# Side-chain swaps in a minibinder against a SpoVT-AbrB domain-containing protein

The binder covers a surface made mostly of β-strands on a SpoVT-AbrB domain-containing protein from an Acidobacteriota bacterium. Aliphatic and aromatic side chains lie there among charged residues and exposed backbone. The 67-residue minibinder meets this surface with its first and third helices. All structures and binding outcomes here come from prediction, and none is measured.

Target: MLRMKRGPGRPQKFGRPSRAVTVTLPEDVIARLGSIDVDLGRAIVSLVERKRAAPDKKAAQPAELTSYGKHSVIVVPPLNALKQLEGVELIPIGANRALIALEGPHRVPGLELAVRDALERRAVHQAGRPTLEAIARILQRARLSDDVAIEERTIIVLLYKRQRRSQKR

Starting binder: MKEIKLEDEKKSLALIFAVYAALEDDPDKIKEYEEIMKKSGPYYPYYKEVYKNVLKFKKKKSSSSSQ

Here is the predicted structure of the unmutated complex.
């Protein structure tokens, strides 16, 4: 009597018929797929099936600060709700993430106002709201803090003037 | 939360250094960032990708020239 071992492509992985295939991909594409999901099969299925739902995994990281030393940058998913804000450009940084850049005469206070105005509009629905709320929170905390400088150099950079013990206002 | 943040910190370093290198005007400092990132190993390709993308938008903003 053979005890069946788990093999590749078992149906329960996706809850439907599956089989293994072998493909050759450029290394940068492989890296980008790995950023979507550590399992390349799941990453590919996610991309193929993204019809109307934004990638669900990206909704779990609506906006965040990526930091090193005294500096942080605001990292966001490249949502259309953000691209529609006046003067906003999104600079892709891989892994379905982007930096916020302001073009022309647009400044950070104008961005903060635009984000708040978008949140007040009833047309902004669930996919973009958590990201806009997080951006507003980050910009408000930075604006109200004596310990943070906002630099507008193509992208928004937060400079923490000294190593802080976090959660200072 | 798990204690796997070391890779995240190195990716964060690569991101931040790429931003600074793309915004930097001094070619000696740009080269300094590049040499540091070459020595970092696996994150050098990521650094180069981000650097290119930020530099592209920097050039775009320079051509619109905010007096």
């Amino acid at each position: 009597m053979l005890r069946m071992k788990r093999g590749p492509g078992r149906p329960q992985k996706f809850g439907r018929p599956s089989r293994a295939v072998t493909v050759t991909l450029p290394e940068d594409v492989i890296a980008r797929l790995g950023s979507i999901d550590v399992d390349l099969g799941r990453a590919i299925v996610s991309l193929v099936e993204r019809k109307r739902a934004a990638p669900d995994k990206k909704a779990a990281q609506p906006a965040e600060l990526t930091s090193y030393g005294k500096h942080s940058v605001i990292v966001v998913p490249p949502l259309n709700a953000l691209k529609q804000l006046e003067g906003v450009e999104l600079i892709p940084i891989g892994a379905n993430r982007a930096l916020i850049a302001l073009e022309g005469p647009h400044r950070v206070p104008g961005l903060e106002l635009a984000v708040r105005d978008a949140l007040e509009r009833r047309a902004v629905h669930q996919a973009g709201r958590p990201t806009l709320e997080a951006i507003a929170r980050i910009l408000q905390r930075a604006r109200l803090s004596d310990d943070v400088a906002i630099e507008e150099r193509t992208i928004i950079v937060l400079l923490y003037k000294r190593q802080r013990r976090s959660q200072k206002r | 939360m798990k204690e796997i943040k070391l890779e995240d910190e190195k990716k964060s370093l690569a991101l931040i250094f790429a931003v600074y290198a793309a915004l930097e005007d001094d070619p000696d400092k740009i080269k300094e960032y590049e040499e540091i990132m070459k020595k970092s190993g696996p994150y050098y390709p990521y650094y180069k990708e981000v650097y290119k993308n930020v530099l592209k938008f920097k050039k775009k903003k320079s051509s619109s020239s905010s007096q």

Each mutant is built on, and compared with, the working design, the best sequence up to that point. Swaps are always in the binder.

## L13F+Y20I+F57I+K61S

L13F+Y20I+F57I+K61S is predicted to be neutral. F13 rests on target Y68 as leucine does, but I20 gives up the hydrogen bond to target H71, I57 loses target E89, and S61 drops the bond to the target's L102 backbone. New packing by binder I16 and V54 may offset these losses. The starting sequence remains the working design.

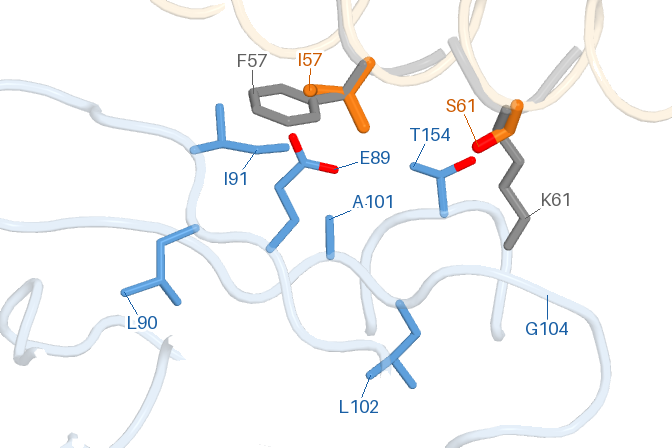
F57I and K61S near target E89, I91, L102 and T154, with old side chains gray, new ones orange and target residues blue. Throughout, dashed lines are the polar contacts of just the one model drawn; the description keeps to bonds found in a majority of the models.

## L23H

L23H underperforms in silico and is dropped. The helix 1 leucine lies against target R153, whereas the histidine mutant cannot be placed reliably. A polar ring may be a poor partner for the arginine's aliphatic stem.

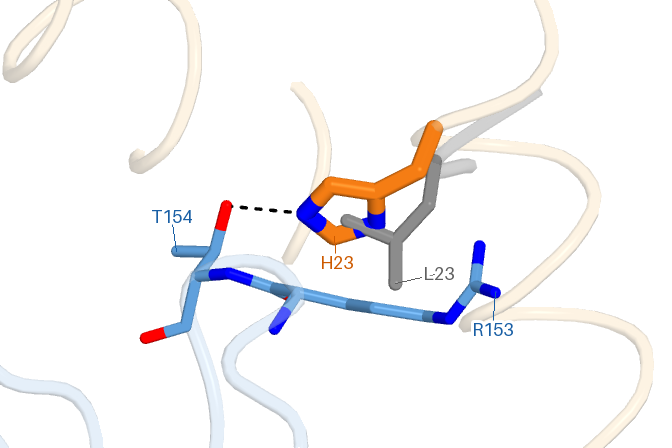
L23H beside target R153 and T154.

## L13Q

L13Q is expected to enhance affinity and is carried forward. Glutamine keeps the leucine's packing against target Y68 and adds a hydrogen bond to it, a plausible source of the gain. The pose shifts, and binder I16 now reaches target S72.

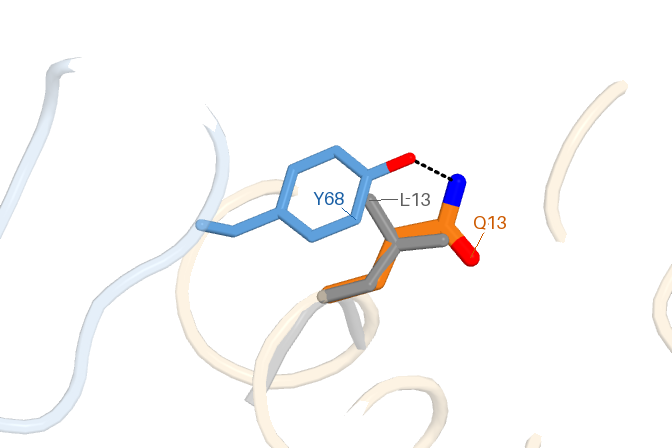
L13Q at target Y68, with the old binder laid onto the new pose.

## S12R+V50K

The predicted effect of S12R+V50K is strongly negative. Binder S12 only grazes target T66, S67 and Y68, while V50 sits on target I93. The mutant has no dependable docked structure and is discarded. Lysine probably suits the hydrophobic contact poorly, though the arginine could also be responsible.

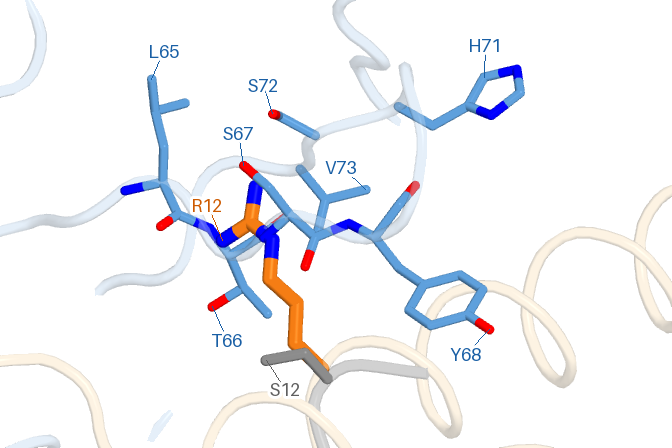
S12R near target T66, S67 and Y68, with the mutant laid onto the earlier pose.

## G41F+F57L

G41F+F57L underperforms by a wide margin and is rejected. Binder G41 is a loop residue without lasting target contact, and F57 covers target E89, I91, A101, E103 and T154. No credible complex emerges. Since isoleucine is tolerated at 57 in an earlier mutant, losing the flexible glycine may be the greater problem, but the swaps are not separated.

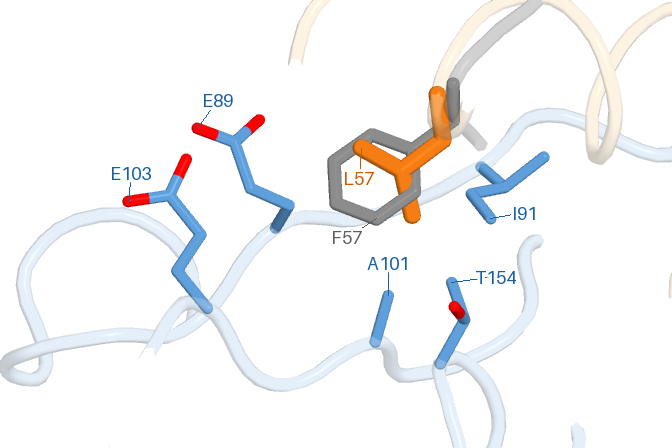
F57L near target E89, I91 and A101, with the mutant laid onto the earlier pose.

## F57V+K61R

F57V+K61R is predicted to be beneficial, and both swaps enter the working design. Valine covers less than phenylalanine, retaining target E89 and I91. Arginine preserves the lysine's bond to the target's L102 backbone, packs along A101, L102 and E103, and forms a salt bridge with E103. Binder V54 meets target I91 in the shifted pose. The smaller residue at 57 may free room for the arginine.

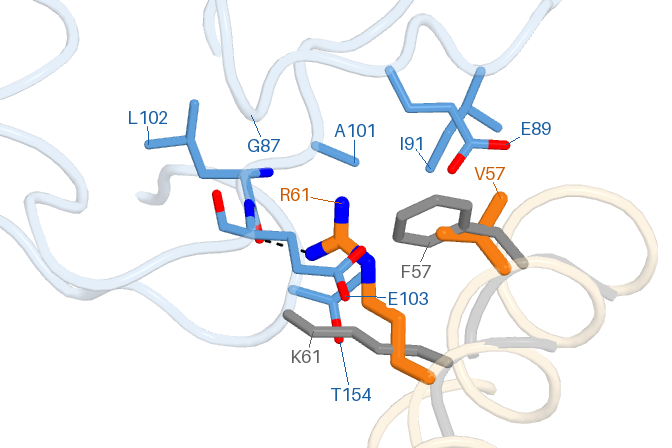
K61R and F57V near target E89, I91, A101, L102 and E103.

## K58R

K58R performs on a par with the working design in silico and is not kept. Although the pose moves, both side chains merely brush target T154 and carry the same charge.

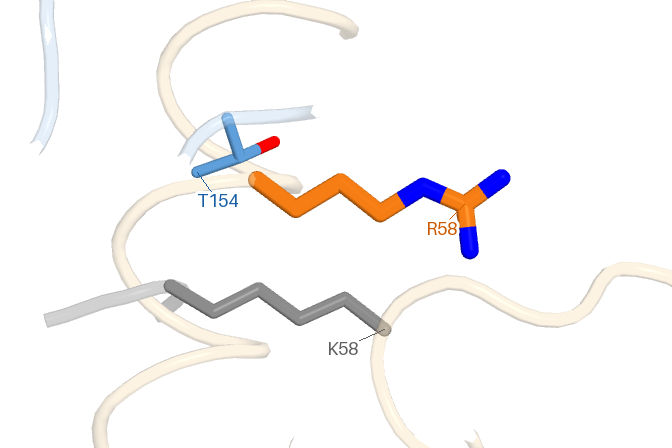
K58R beside target T154.

## S12T+V54M

S12T+V54M is expected to reduce affinity sharply and is set aside. Threonine improves on the serine's slight contact by hydrogen-bonding to target T66, and methionine stays on target I91. However, the binder shifts: its L15 leaves target T66, and its I16 leaves H71 and S72. One local bond apparently cannot repay the lost helix 1 packing.

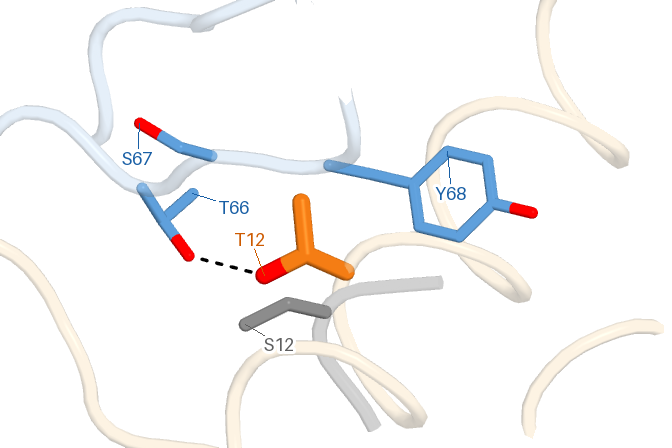
S12T near target T66, S67 and Y68.

## S12Y+L15Y

S12Y+L15Y is predicted to be highly deleterious and is abandoned. Y12 reaches target R97, while Y15 hydrogen-bonds to target T66 but loses the leucine's packing on T66 and V73. In the altered pose, binder Q13 separates from target Y68 and binder I16 from target H71, despite new contacts farther along the helix. The two rings are probably too bulky together.

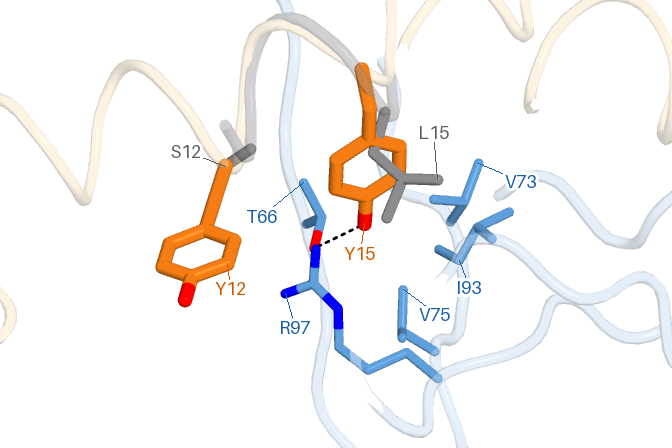
L15Y and S12Y near target T66, V73, I93 and R97, with the old binder laid onto the new pose.

## L15I+I16S+V50L+N53W

The predicted effect of L15I+I16S+V50L+N53W is large and negative, so the working design stands. Binder L15, I16 and V50 together cover target T66, Y68, H71, S72, V73 and I93, and binder N53 bonds to the target's P92 backbone. The mutant's placement is uncertain. Serine removes much hydrophobic surface and tryptophan replaces a small amide, but no single swap can be blamed.

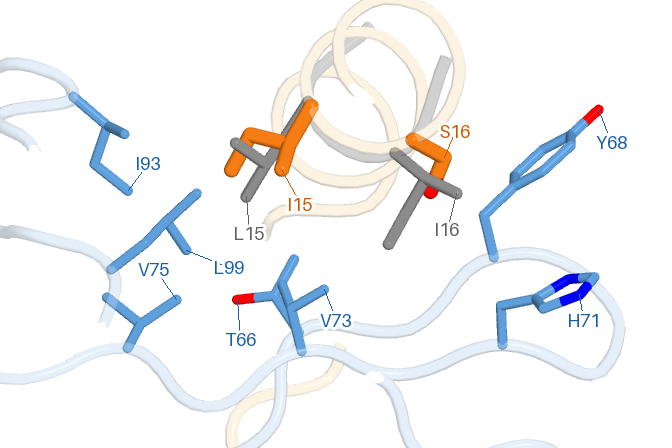
L15I and I16S near target T66, Y68, H71 and V73, with the mutant laid onto the earlier pose.

## S12N+R61F

S12N+R61F outperforms the working design in silico and replaces it. Where serine scarcely makes contact, asparagine packs against target T66 and hydrogen-bonds to the S67 backbone. F61 gives up the arginine's salt bridge and backbone bond but spreads across target E89, A101, L102, E103 and T154. Broad packing may substitute for polar bonds here, although the gain could come from either swap.

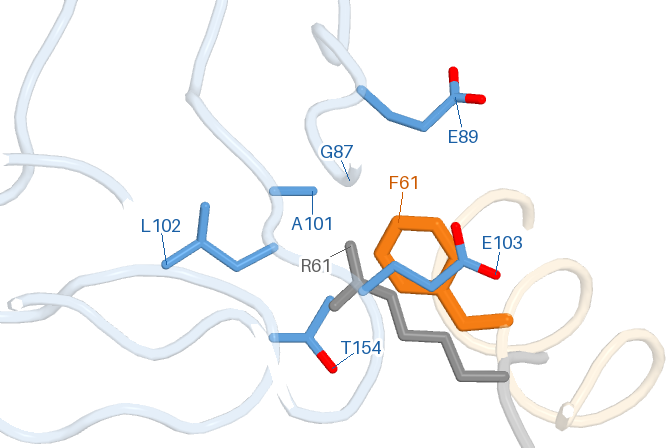
R61F near target E89, A101, L102, E103 and T154.

## Y46F

Y46F is predicted to be neutral, and tyrosine stays. Removing the hydroxyl in helix 3 exchanges a hydrogen bond to the target's I93 backbone for packing on that residue, while binder L15 gains target L99. The trade appears even.

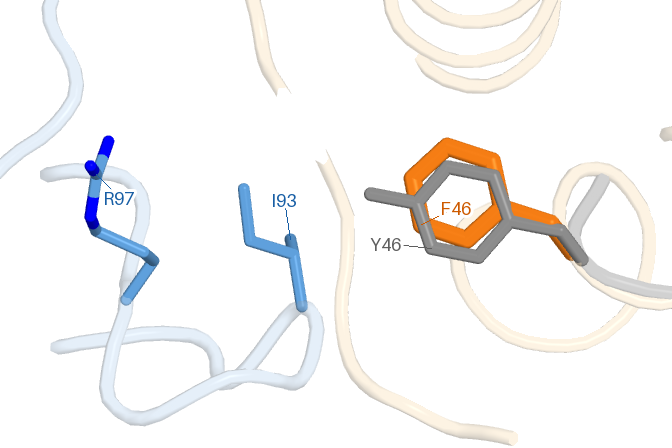
Y46F near target I93 and R97.

## D28N

D28N is expected to leave affinity about unchanged and is not adopted. Neither side chain at this helix 2 position has a persistent target contact, which likely explains why the charge matters little.

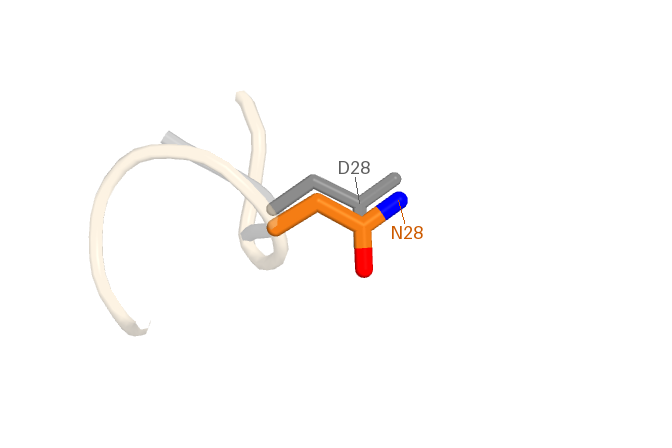
D28N, with no target residue close enough to be drawn.

## K11Y+Y20L+P45D+S64A

The predicted effect of K11Y+Y20L+P45D+S64A is positive, and all four swaps are retained. Y11 makes no stable contact but removes a positive charge near target R97. L20 still touches target H71, losing the tyrosine's hydrogen bonds to H71 and E151, and A64 loses a bond to target E103. Position 45 stays off the interface, while binder L15 and L23 gain target L99 and T154, respectively. Reduced repulsion or this added packing may outweigh the lost bonds.

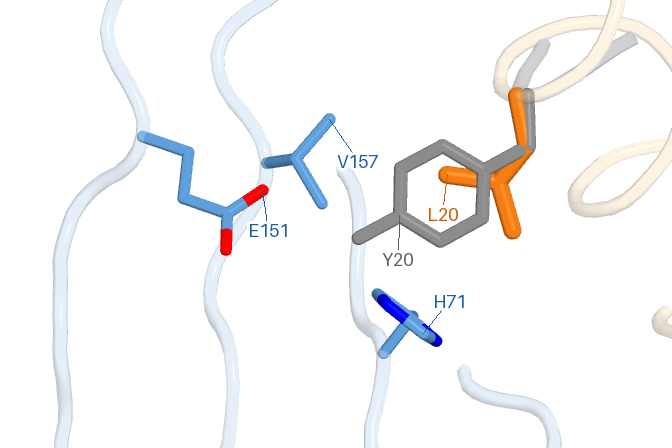
Y20L near target H71, E151 and V157.

## Y46F in the updated background

Y46F again has an essentially neutral predicted effect and is left out. Packing on target I93 once more replaces the backbone bond. This time the pose shifts and binder N53 also loses its bond to the target's P92 backbone, suggesting that neither bond is indispensable.

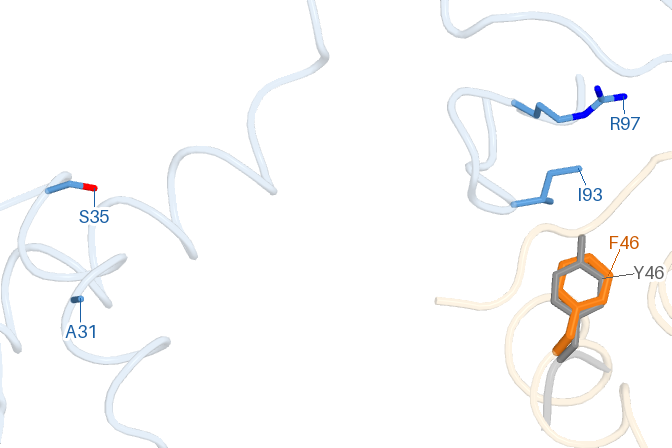
Y46F with target A31, S35, I93 and R97.

## I4W+K58Y

I4W+K58Y roughly matches the working design in silico and is not carried forward. Position 4 in helix 1 finds no regular partner with either side chain. Y58 keeps the contact with target T154 and removes a like charge near target R153, but binder L23 loses T154 as the pose moves. These changes may cancel.

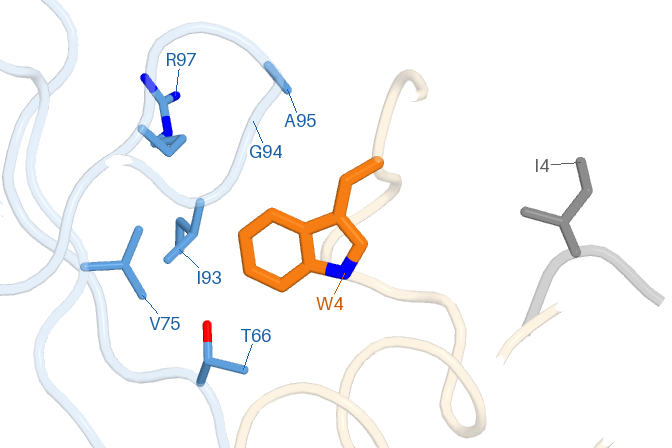
I4W with target V75, I93 and R97, with the old binder laid onto the new pose.

## E7K+D25S+V50E+V57A

E7K+D25S+V50E+V57A is expected to reduce affinity severely and is rejected. Binder E7 has no consistent contact, but loop residue D25 forms a salt bridge with target R153, and V50 and V57 rest on target I93 and I91. The mutant yields no trustworthy binding mode. Removing the bridge, charging a hydrophobic contact and shortening another could each contribute.

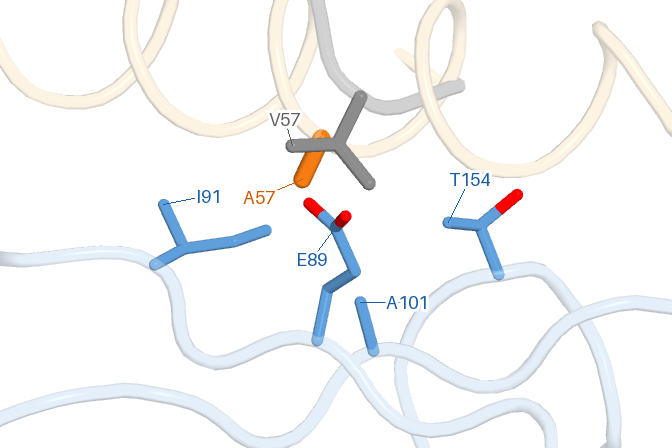
V57A near target E89, I91 and T154, with the mutant laid onto the earlier pose.

## The final design

The best design is the starting sequence with K11Y+S12N+L13Q+Y20L+P45D+F57V+K61F+S64A. It far outperforms the start in silico, and its interface is predicted with confidence.

Final binder: MKEIKLEDEKYNQALIFAVLAALEDDPDKIKEYEEIMKKSGPYYDYYKEVYKNVLKVKKKFSSASSQ

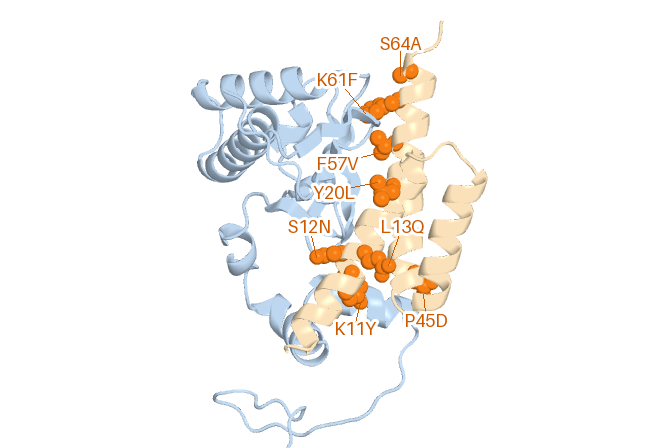
The final complex, with the target pale blue, the binder pale orange and side chains that differ from the start as orange spheres.

## What the predictions favor on this target

On helix 1, the predictions favor aliphatic residues: L15 against target T66, I93 and L99; I16 against Y68 and H71 to V73; V19 against I155; and L23 against R153. Amides suit the neighboring polar groups, with binder Q13 bonding to target Y68 and binder N12 to the S67 backbone. Q13 is the only gain isolated by a single swap. Leucine suffices at binder position 20, and binder D25 complements target R153.

On helix 3, the favored pattern is compact valines at 50, 54 and 57 over target I91 and I93, followed by a large side chain at 61, phenylalanine in the best design, across target A101 to E103. Binder position 46 accepts tyrosine or phenylalanine, and 58 tolerates several side chains.

The predictions disfavor histidine at binder position 23. With less certainty, because these swaps come in combination, they also argue against charge at 50, arginine or tyrosine at 12, a ring at 15, serine at 16 and any change that loosens the packing of L15 and I16.